# Designing a minibinder against a bacterial PBP domain-containing protein

Target sequence: MRRGGFSPKDNIAGGDTMQEKYRKRIFRKAALTTVMSMAALSFLFYLTSPAGAGEVVVIVNADNPVKALSIEEVKHYYENDILNWPNGKKIRLYDLRTQDPAREKFSEAVLEKEARKVAMEWAGKKIANTAKNPPKTVRSAPLMQARVAKDPNAIGYLLKSDVTSRKVRIVTTIE

Starting binder: QFFDFEGEDEDDENQRMIRILYMLMFELDENNAENEDDDDDDDDAQSQKDAQRMIRILREIYRALMQ

Predicted starting complex, target first:
């Protein structure tokens, strides 16, 4: 709706024109800033939409007393900074293959690296015989879940939509 | 990272050989990823033995390159 500055001020032509031109400039700048801000927020919201990538969850065995883990704690486990659960049992780490979308999202969100780079770093440590507790790779989300359901000391991850067993517990959600 | 048009020198050749070992280990991990579901413990045992043999071979080659 175009409004030549304001409705009731049909006033002195010279003064009105200058005041109206100044107010129109300010209004247009404010409107443009608002539109640009709304566009930026809409674009940011679209980029964070879950429609493009499913949620990844970190799971542990239901008999594991750990109820929740921060992303930082999961990172410490998968980087072998921490090798044992609080009860002293060795952590059994599982990975999906690098081509799995859940693996890519997990590696980027938790390890801040591409999945292939992480896998190549583990390969190097295994060749050099310096890997302390490398993850074991499984081929699929159903097998990931089955391995974690079977072992009280296991930890893994998969798409939330792939979780079907009550023998695992979600301890971290990666949006 | 697949190839380098700048050419290679002797130091790069050793590094390329080490990267090949890393790639072979990576492929071993991906190809030996567990794909059975339940009742084939004997097949798992044989597959693990074969994987361990390959790992030993790769480590020996690595040690030779690092001398």
């Amino acid at each position: 709706m175009r409004r030549g500055g304001f409705s009731p001020k049909d006033n002195i032509a010279g003064g009105d024109t200058m005041q109206e031109k100044y107010r129109k400039r300010i209004f247009r700048k404010a409107a443009l800033t608002t539109v640009m801000s709304m566009a930026a927020l809409s674009f940011l919201f679209y980029l964070t939409s879950p429609a493009g990538a499913g949620e990844v969850v970190v799971i542990v065995n239901a008999d594991n007393p750990v109820k929740a883990l921060s992303i930082e704690e999961v990172k410490h486990y998968y980087e072998n900074d921490i090798l044992n659960w609080p009860n002293g049992k060795k952590i059994r780490l599982y990975d999906l293959r690098t081509q799995d979308p859940a693996r890519e999202k997990f590696s980027e969100a938790v390890l801040e690296k591409e999945a292939r780079k992480v896998a190549m770093e583990w390969a190097g440590k295994k060749i050099a015989n310096t890997a302390k507790n490398p993850p074991k790779t499984v081929r699929s989300a159903p097998l990931m879940q089955a391995r974690v359901a079977k072992d009280p000391n296991a930890i893994g991850y998969l798409l939330k939509s792939d979780v079907t067993s009550r023998k695992v517990r979600i301890v971290t959600t990666i949006e | 990272q697949f190839f380098d048009f700048e050419g290679e020198d002797e130091d790069d050749e050793n590094q390329r050989m080490i990267r090949i070992l890393y790639m072979l280990m990576f492929e071993l991990d991906e190809n030996n990823a567990e794909n059975e579901d339940d009742d084939d413990d004997d097949d798992d045992a044989q597959s693990q033995k074969d994987a361990q043999r390959m790992i030993r071979i790769l480590r020996e080659i690595y040690r030779a390159l690092m001398q």

All structures and binding effects here are computed, and none was measured experimentally.

## Design 1

Problem: How does the starting binder respond to R19→Y, L21→W, Y22→E and D37→E?

Solution: Predicted binding is greatly reduced, with no reliable pose. Only Y22 had substantial contacts, resting on target G124 and I127. A charged glutamate may suit that nonpolar patch poorly.

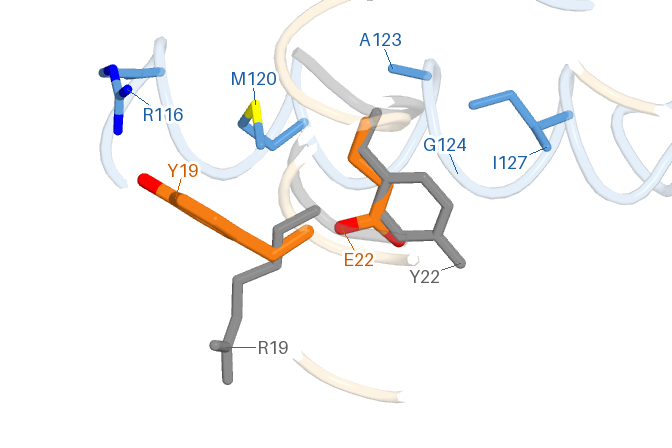
Y22→E and R19→Y near target G124 and I127, with old side chains gray, new ones orange and target residues blue. The close-ups each come from a single predicted structure, whose polar contacts are dashed; the text counts only contacts that most of the models share.

## Design 2

Problem: What follows from R19→L, L21→K, E34→L and D37→V?

Solution: The set is computed to be highly unfavorable, leaving the binder's position uncertain. Leucine cannot keep E34's salt bridges to target K136 and R147, but the other swaps may share responsibility.

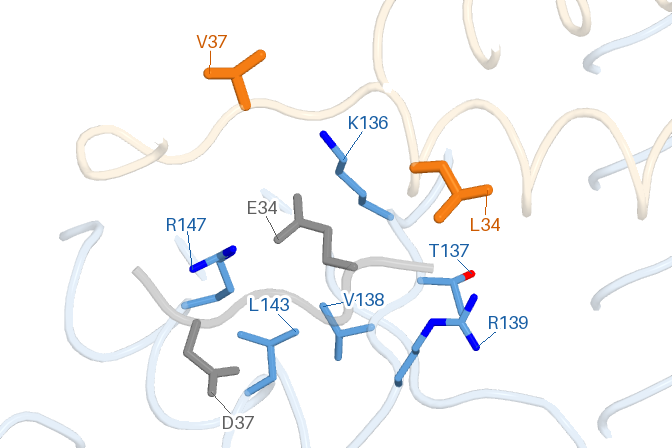
E34→L and D37→V, laid onto the earlier pose, near target K136, V138 and R147.

## Design 3

Problem: Do the chemically similar replacements Y22→W, M25→L, D29→E and R59→K matter?

Solution: Together they are predicted to be very damaging, and no dependable complex emerges. The original residues all touched target K126 or I127, so the fit there may depend on shape as well as chemical class.

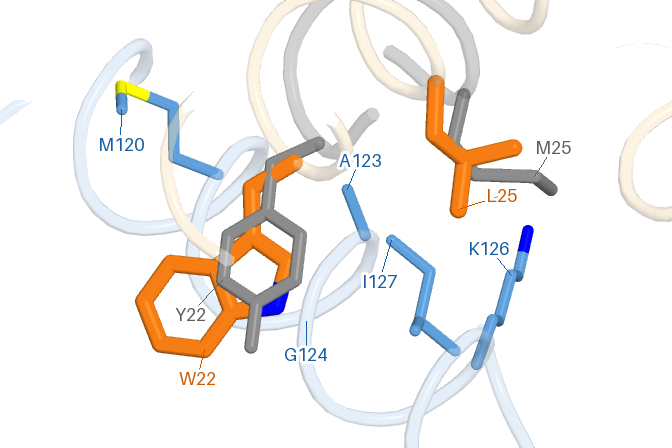
Y22→W and M25→L near target A123, G124, K126 and I127.

## Design 4

Problem: What do E30→D, N35→G, D37→E and R59→E do?

Solution: A much weaker binder is expected, without a credible pose. E30 hydrogen-bonded to the backbone of target T98, which aspartate may be too short to reach. Glutamate cannot donate R59's hydrogen bond to the target K126 backbone.

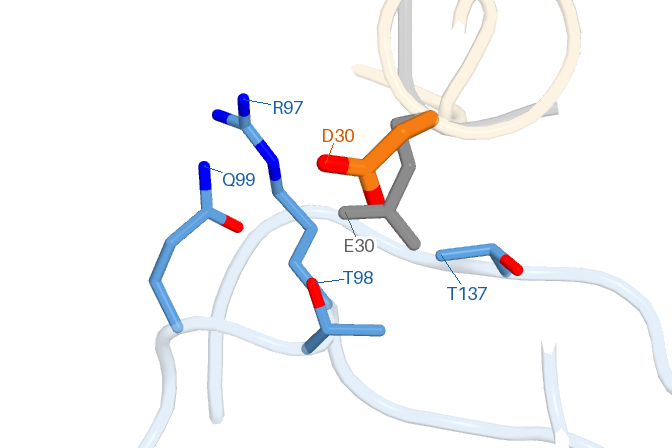
E30→D near target R97 and T98.

## Design 5

Problem: How do R19→H, Y22→R, E30→M and R59→H fare?

Solution: Predicted binding falls sharply, and the placement is unresolved. Methionine lacks the carboxylate E30 offered target T98, while histidine lacks R59's reach toward target K126 and N129. Either could contribute.

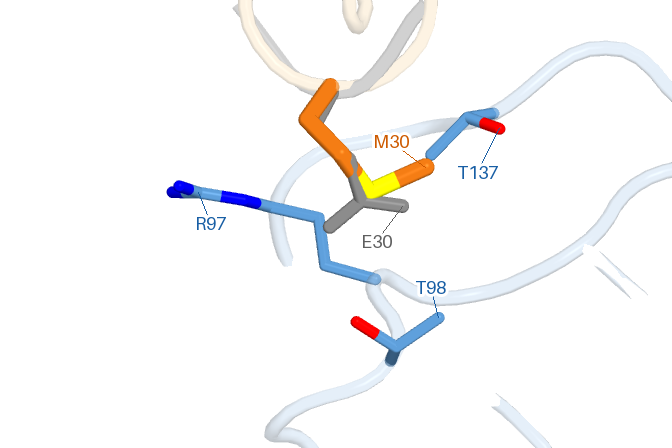
E30→M near target R97, T98 and T137.

## Design 6

Problem: What is the effect of L21→I, E36→V, L58→K and R59→K?

Solution: These swaps are computed to be strongly unfavorable, with no trustworthy pose. Binder L58 and R59 both leaned on target I127. Lysine puts charge beside that hydrophobic residue and offers fewer hydrogen-bonding options than arginine.

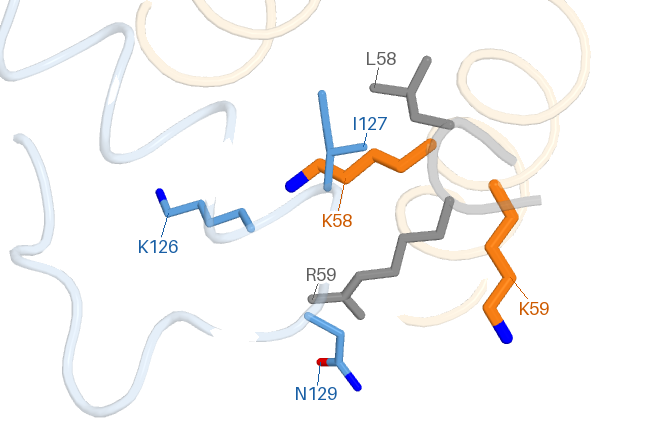
R59→K and L58→K near target K126, I127 and N129.

## Design 7

Problem: What happens with E10→P and E36→T?

Solution: Predicted binding is improved, and this design replaces the start as the incumbent. Binder E36 only grazed target L143, whereas T36 hydrogen-bonds through its backbone to target R147. Threonine may help position the loop, though P10, which has no lasting target contact, could also contribute.

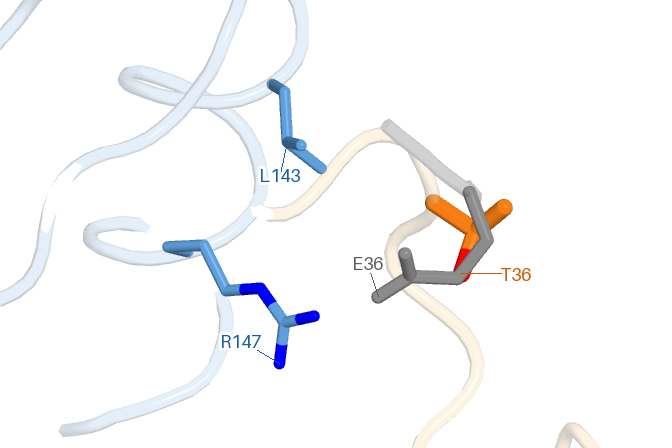
E36→T near target L143 and R147.

## Design 8

Problem: How does the incumbent take Y22→S, F26→L, A33→Y and N35→L?

Solution: The result is expected to be a weaker binder. The pose moves: S22 touches target A123 instead of G124 and I127, and L26 no longer reaches target T98. Binder positions 33 and 35 disengage, and E34 loses its backbone bonds to target T137 and R139. Tyrosine may be too bulky for alanine's place.

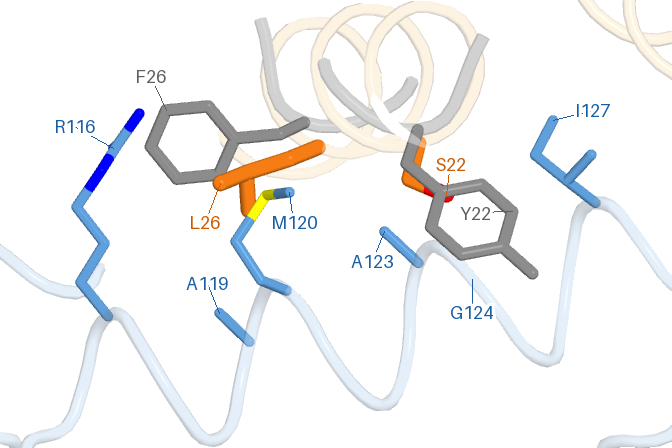
F26→L and Y22→S near target M120, A123 and I127, with the old binder laid onto the new pose.

## Design 9

Problem: What comes of M23→E, M25→V, F26→V and E34→I?

Solution: Predicted binding is essentially unchanged, so the incumbent stays. The valines give up contact with target K126, T98 and R116. I34 trades salt bridges for packing against target Y94, K136, V138 and R147, while keeping its backbone bonds. Gains and losses may cancel.

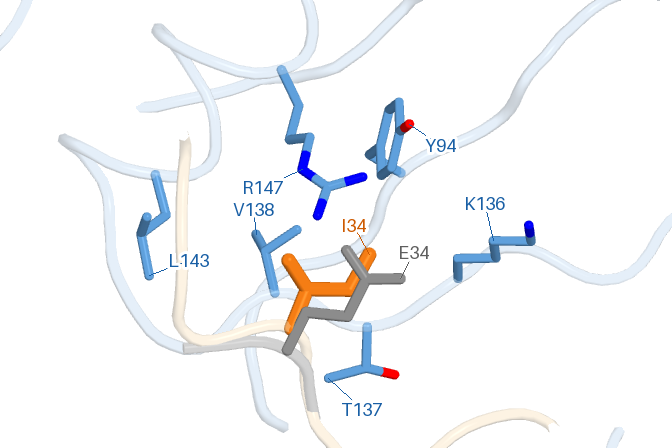
E34→I near target Y94, K136, V138 and R147.

## Design 10

Problem: Where do R19→V, E30→K, N35→W and T36→I lead?

Solution: They are predicted to be severely damaging, and no convincing pose remains. Binder E30 lay against target R97 and hydrogen-bonded to T98, so a positive lysine may be repelled there. The other swaps cannot be judged separately.

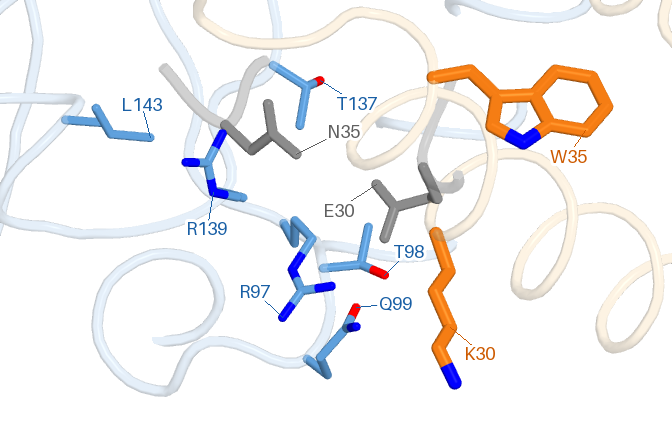
E30→K and N35→W near target R97, T98 and R139.

## Design 11

Problem: How does the binder fare with Y22→Q, M25→V, E30→T and E34→D?

Solution: Predicted binding is heavily reduced. Q22 loses target I127, and T30 lets go of target R97 and T98. D34 keeps its backbone bonds and the salt bridge to target R147, but not that to K136. V25 retains methionine's partners, so the other swaps are likelier causes.

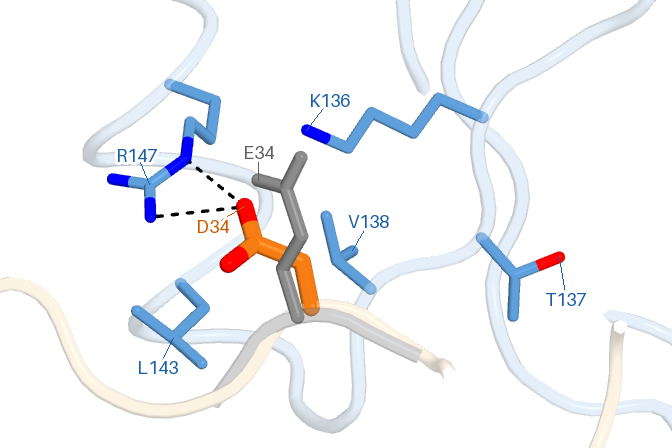
E34→D near target K136, V138 and R147.

## Design 12

Problem: What changes with F2→Y, E34→I, D44→Y and A51→E?

Solution: The combination is computed to be favorable and becomes the incumbent. Binder I34 sheds its salt bridges but rests on target V138 and R147 with its backbone bonds intact. E51 now pairs with target K136, perhaps replacing the lost charge interaction. Y44 merely brushes target R147, and Y2 has no persistent contact.

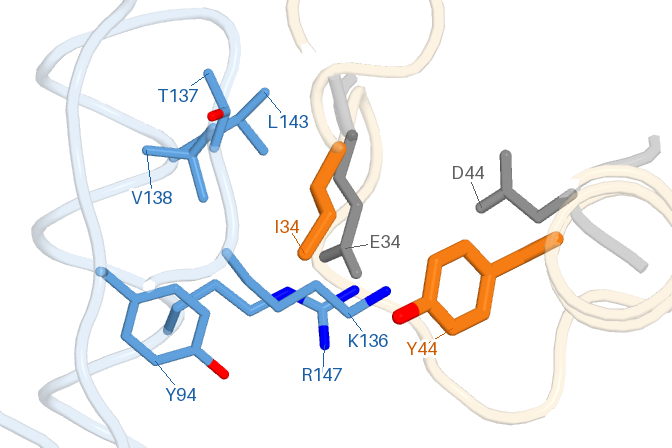
E34→I and D44→Y near target K136, V138 and R147.

## Design 13

Problem: What do M23→E, M25→V, F26→V and D39→E do to this incumbent?

Solution: A far weaker binder is expected. The valines again cover less of the target, while E39 loses D39's salt bridge to target R147, and T36's bond to that arginine disappears. The first three swaps were tolerated alongside E34→I in design 9, which points toward D39→E, although the background differs.

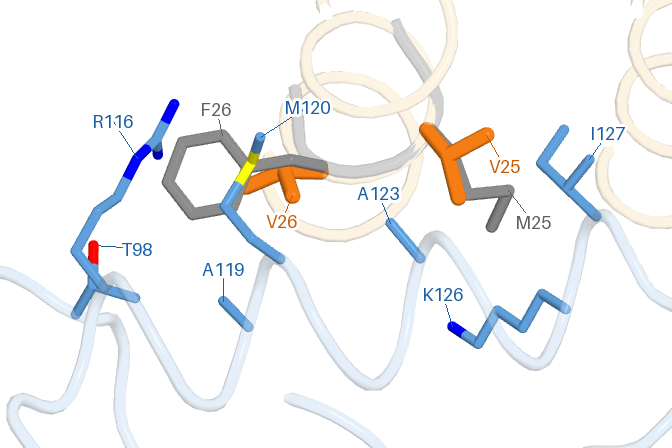
F26→V and M25→V near target A119, M120, A123 and I127.

## Design 14

Problem: What results from L24→A, D29→T, N35→W and D42→P?

Solution: The set is predicted to be advantageous and is carried forward. Binder W35 packs against target R139, which asparagine only skimmed, and an aromatic ring often suits arginine's flat, charged end. A33 regains a backbone bond to R139, while the salt bridges from positions 29 and 51 to target K126 and K136 vanish. A24 and P42 make no steady target contact, and no single swap can take the credit.

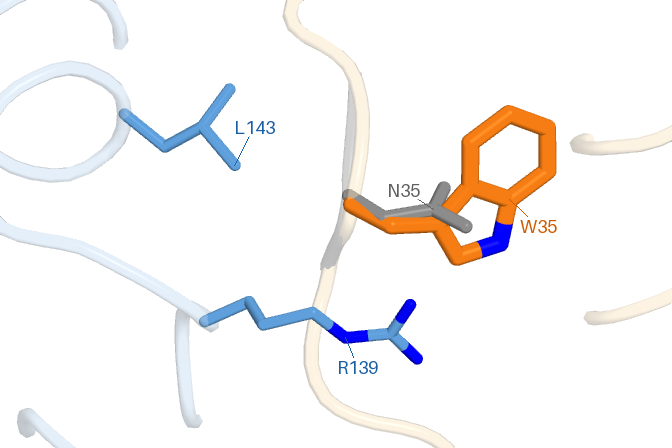
N35→W near target R139 and L143.

## Design 15

Problem: How do L21→D, F26→I, I34→S and T36→S play out?

Solution: Predicted binding drops steeply, with no well-defined pose. Binder F26 spanned target T98, R116, A119 and M120, and I34 covered target K136 and V138. Their smaller replacements may leave too little nonpolar contact.

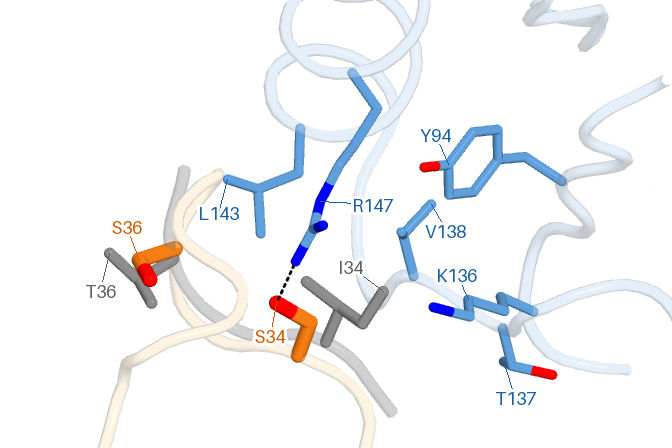
I34→S and T36→S near target K136, V138 and R147.

## Design 16

Problem: What about M23→F with D39→E?

Solution: The pair is computed to be very unfavorable. F23 still hardly touches target M120, and E39 keeps the salt bridges to target R147 and K150, so local contacts do not explain the loss. However, the pose shifts, and binder E30 leaves target R97 and T98. As in design 13, D39→E is a suspect but is not isolated.

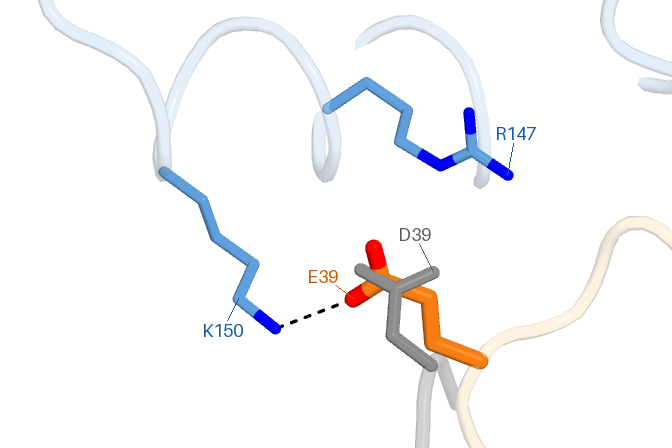
D39→E near target R147 and K150, with the old binder laid onto the new pose.

## Design 17

Problem: Do F3→A and N31→E make a difference?

Solution: They are predicted to be tolerated, with no clear gain, so the incumbent stays. Binder position 3 has no stable target contact either way. Position 31 bonds to target R139 through its backbone, which glutamate does too.

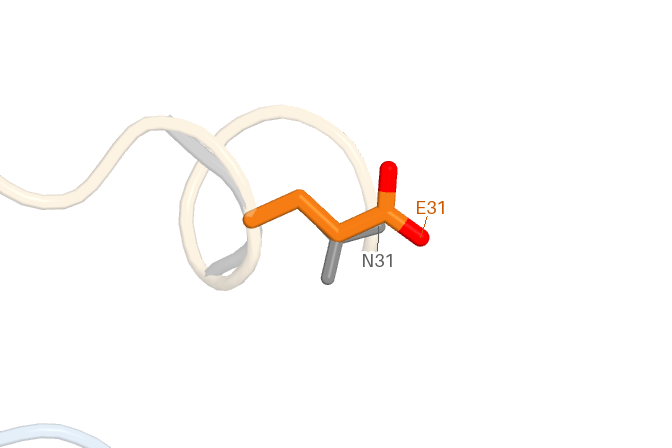
N31→E, with no target residue close enough to be drawn.

## The resulting binder

The best overall is design 14, which also carries the swaps from designs 7 and 12. It has a confidently modelled interface and is expected to be a much stronger binder than the start.

Final sequence: QYFDFEGEDPDDENQRMIRILYMAMFELTENNAIWTDDDDDPDYAQSQKDEQRMIRILREIYRALMQ

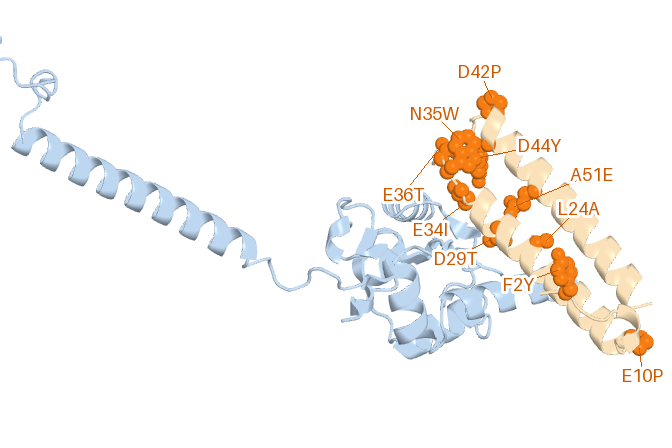
The whole final complex, with the target pale blue, the binder pale orange and side chains changed from the start as orange spheres.

## What does this target want?

The predictions favor nonpolar cover for the target helix spanning A119 to A128, supplied by binder Y22, M25, F26, L58 and Y62. Valines at 25 and 26 were tolerated in only one setting. Binder E30 suits target R97 and T98, and R59 provides hydrogen bonds to target K126 and N129.

In the binder loop, the predictions favor backbone bonds to target T137 and R139, with a small A33, a hydrophobic I34 and an aromatic W35. T36 and the short, acidic D39 engage target R147, and D39 also pairs with K150.

They argue against replacing Y22, E30 or R59, adding bulk at 33, or lengthening D39, since every design doing so had reduced predicted binding. Because swaps always came in groups, these preferences remain inferences.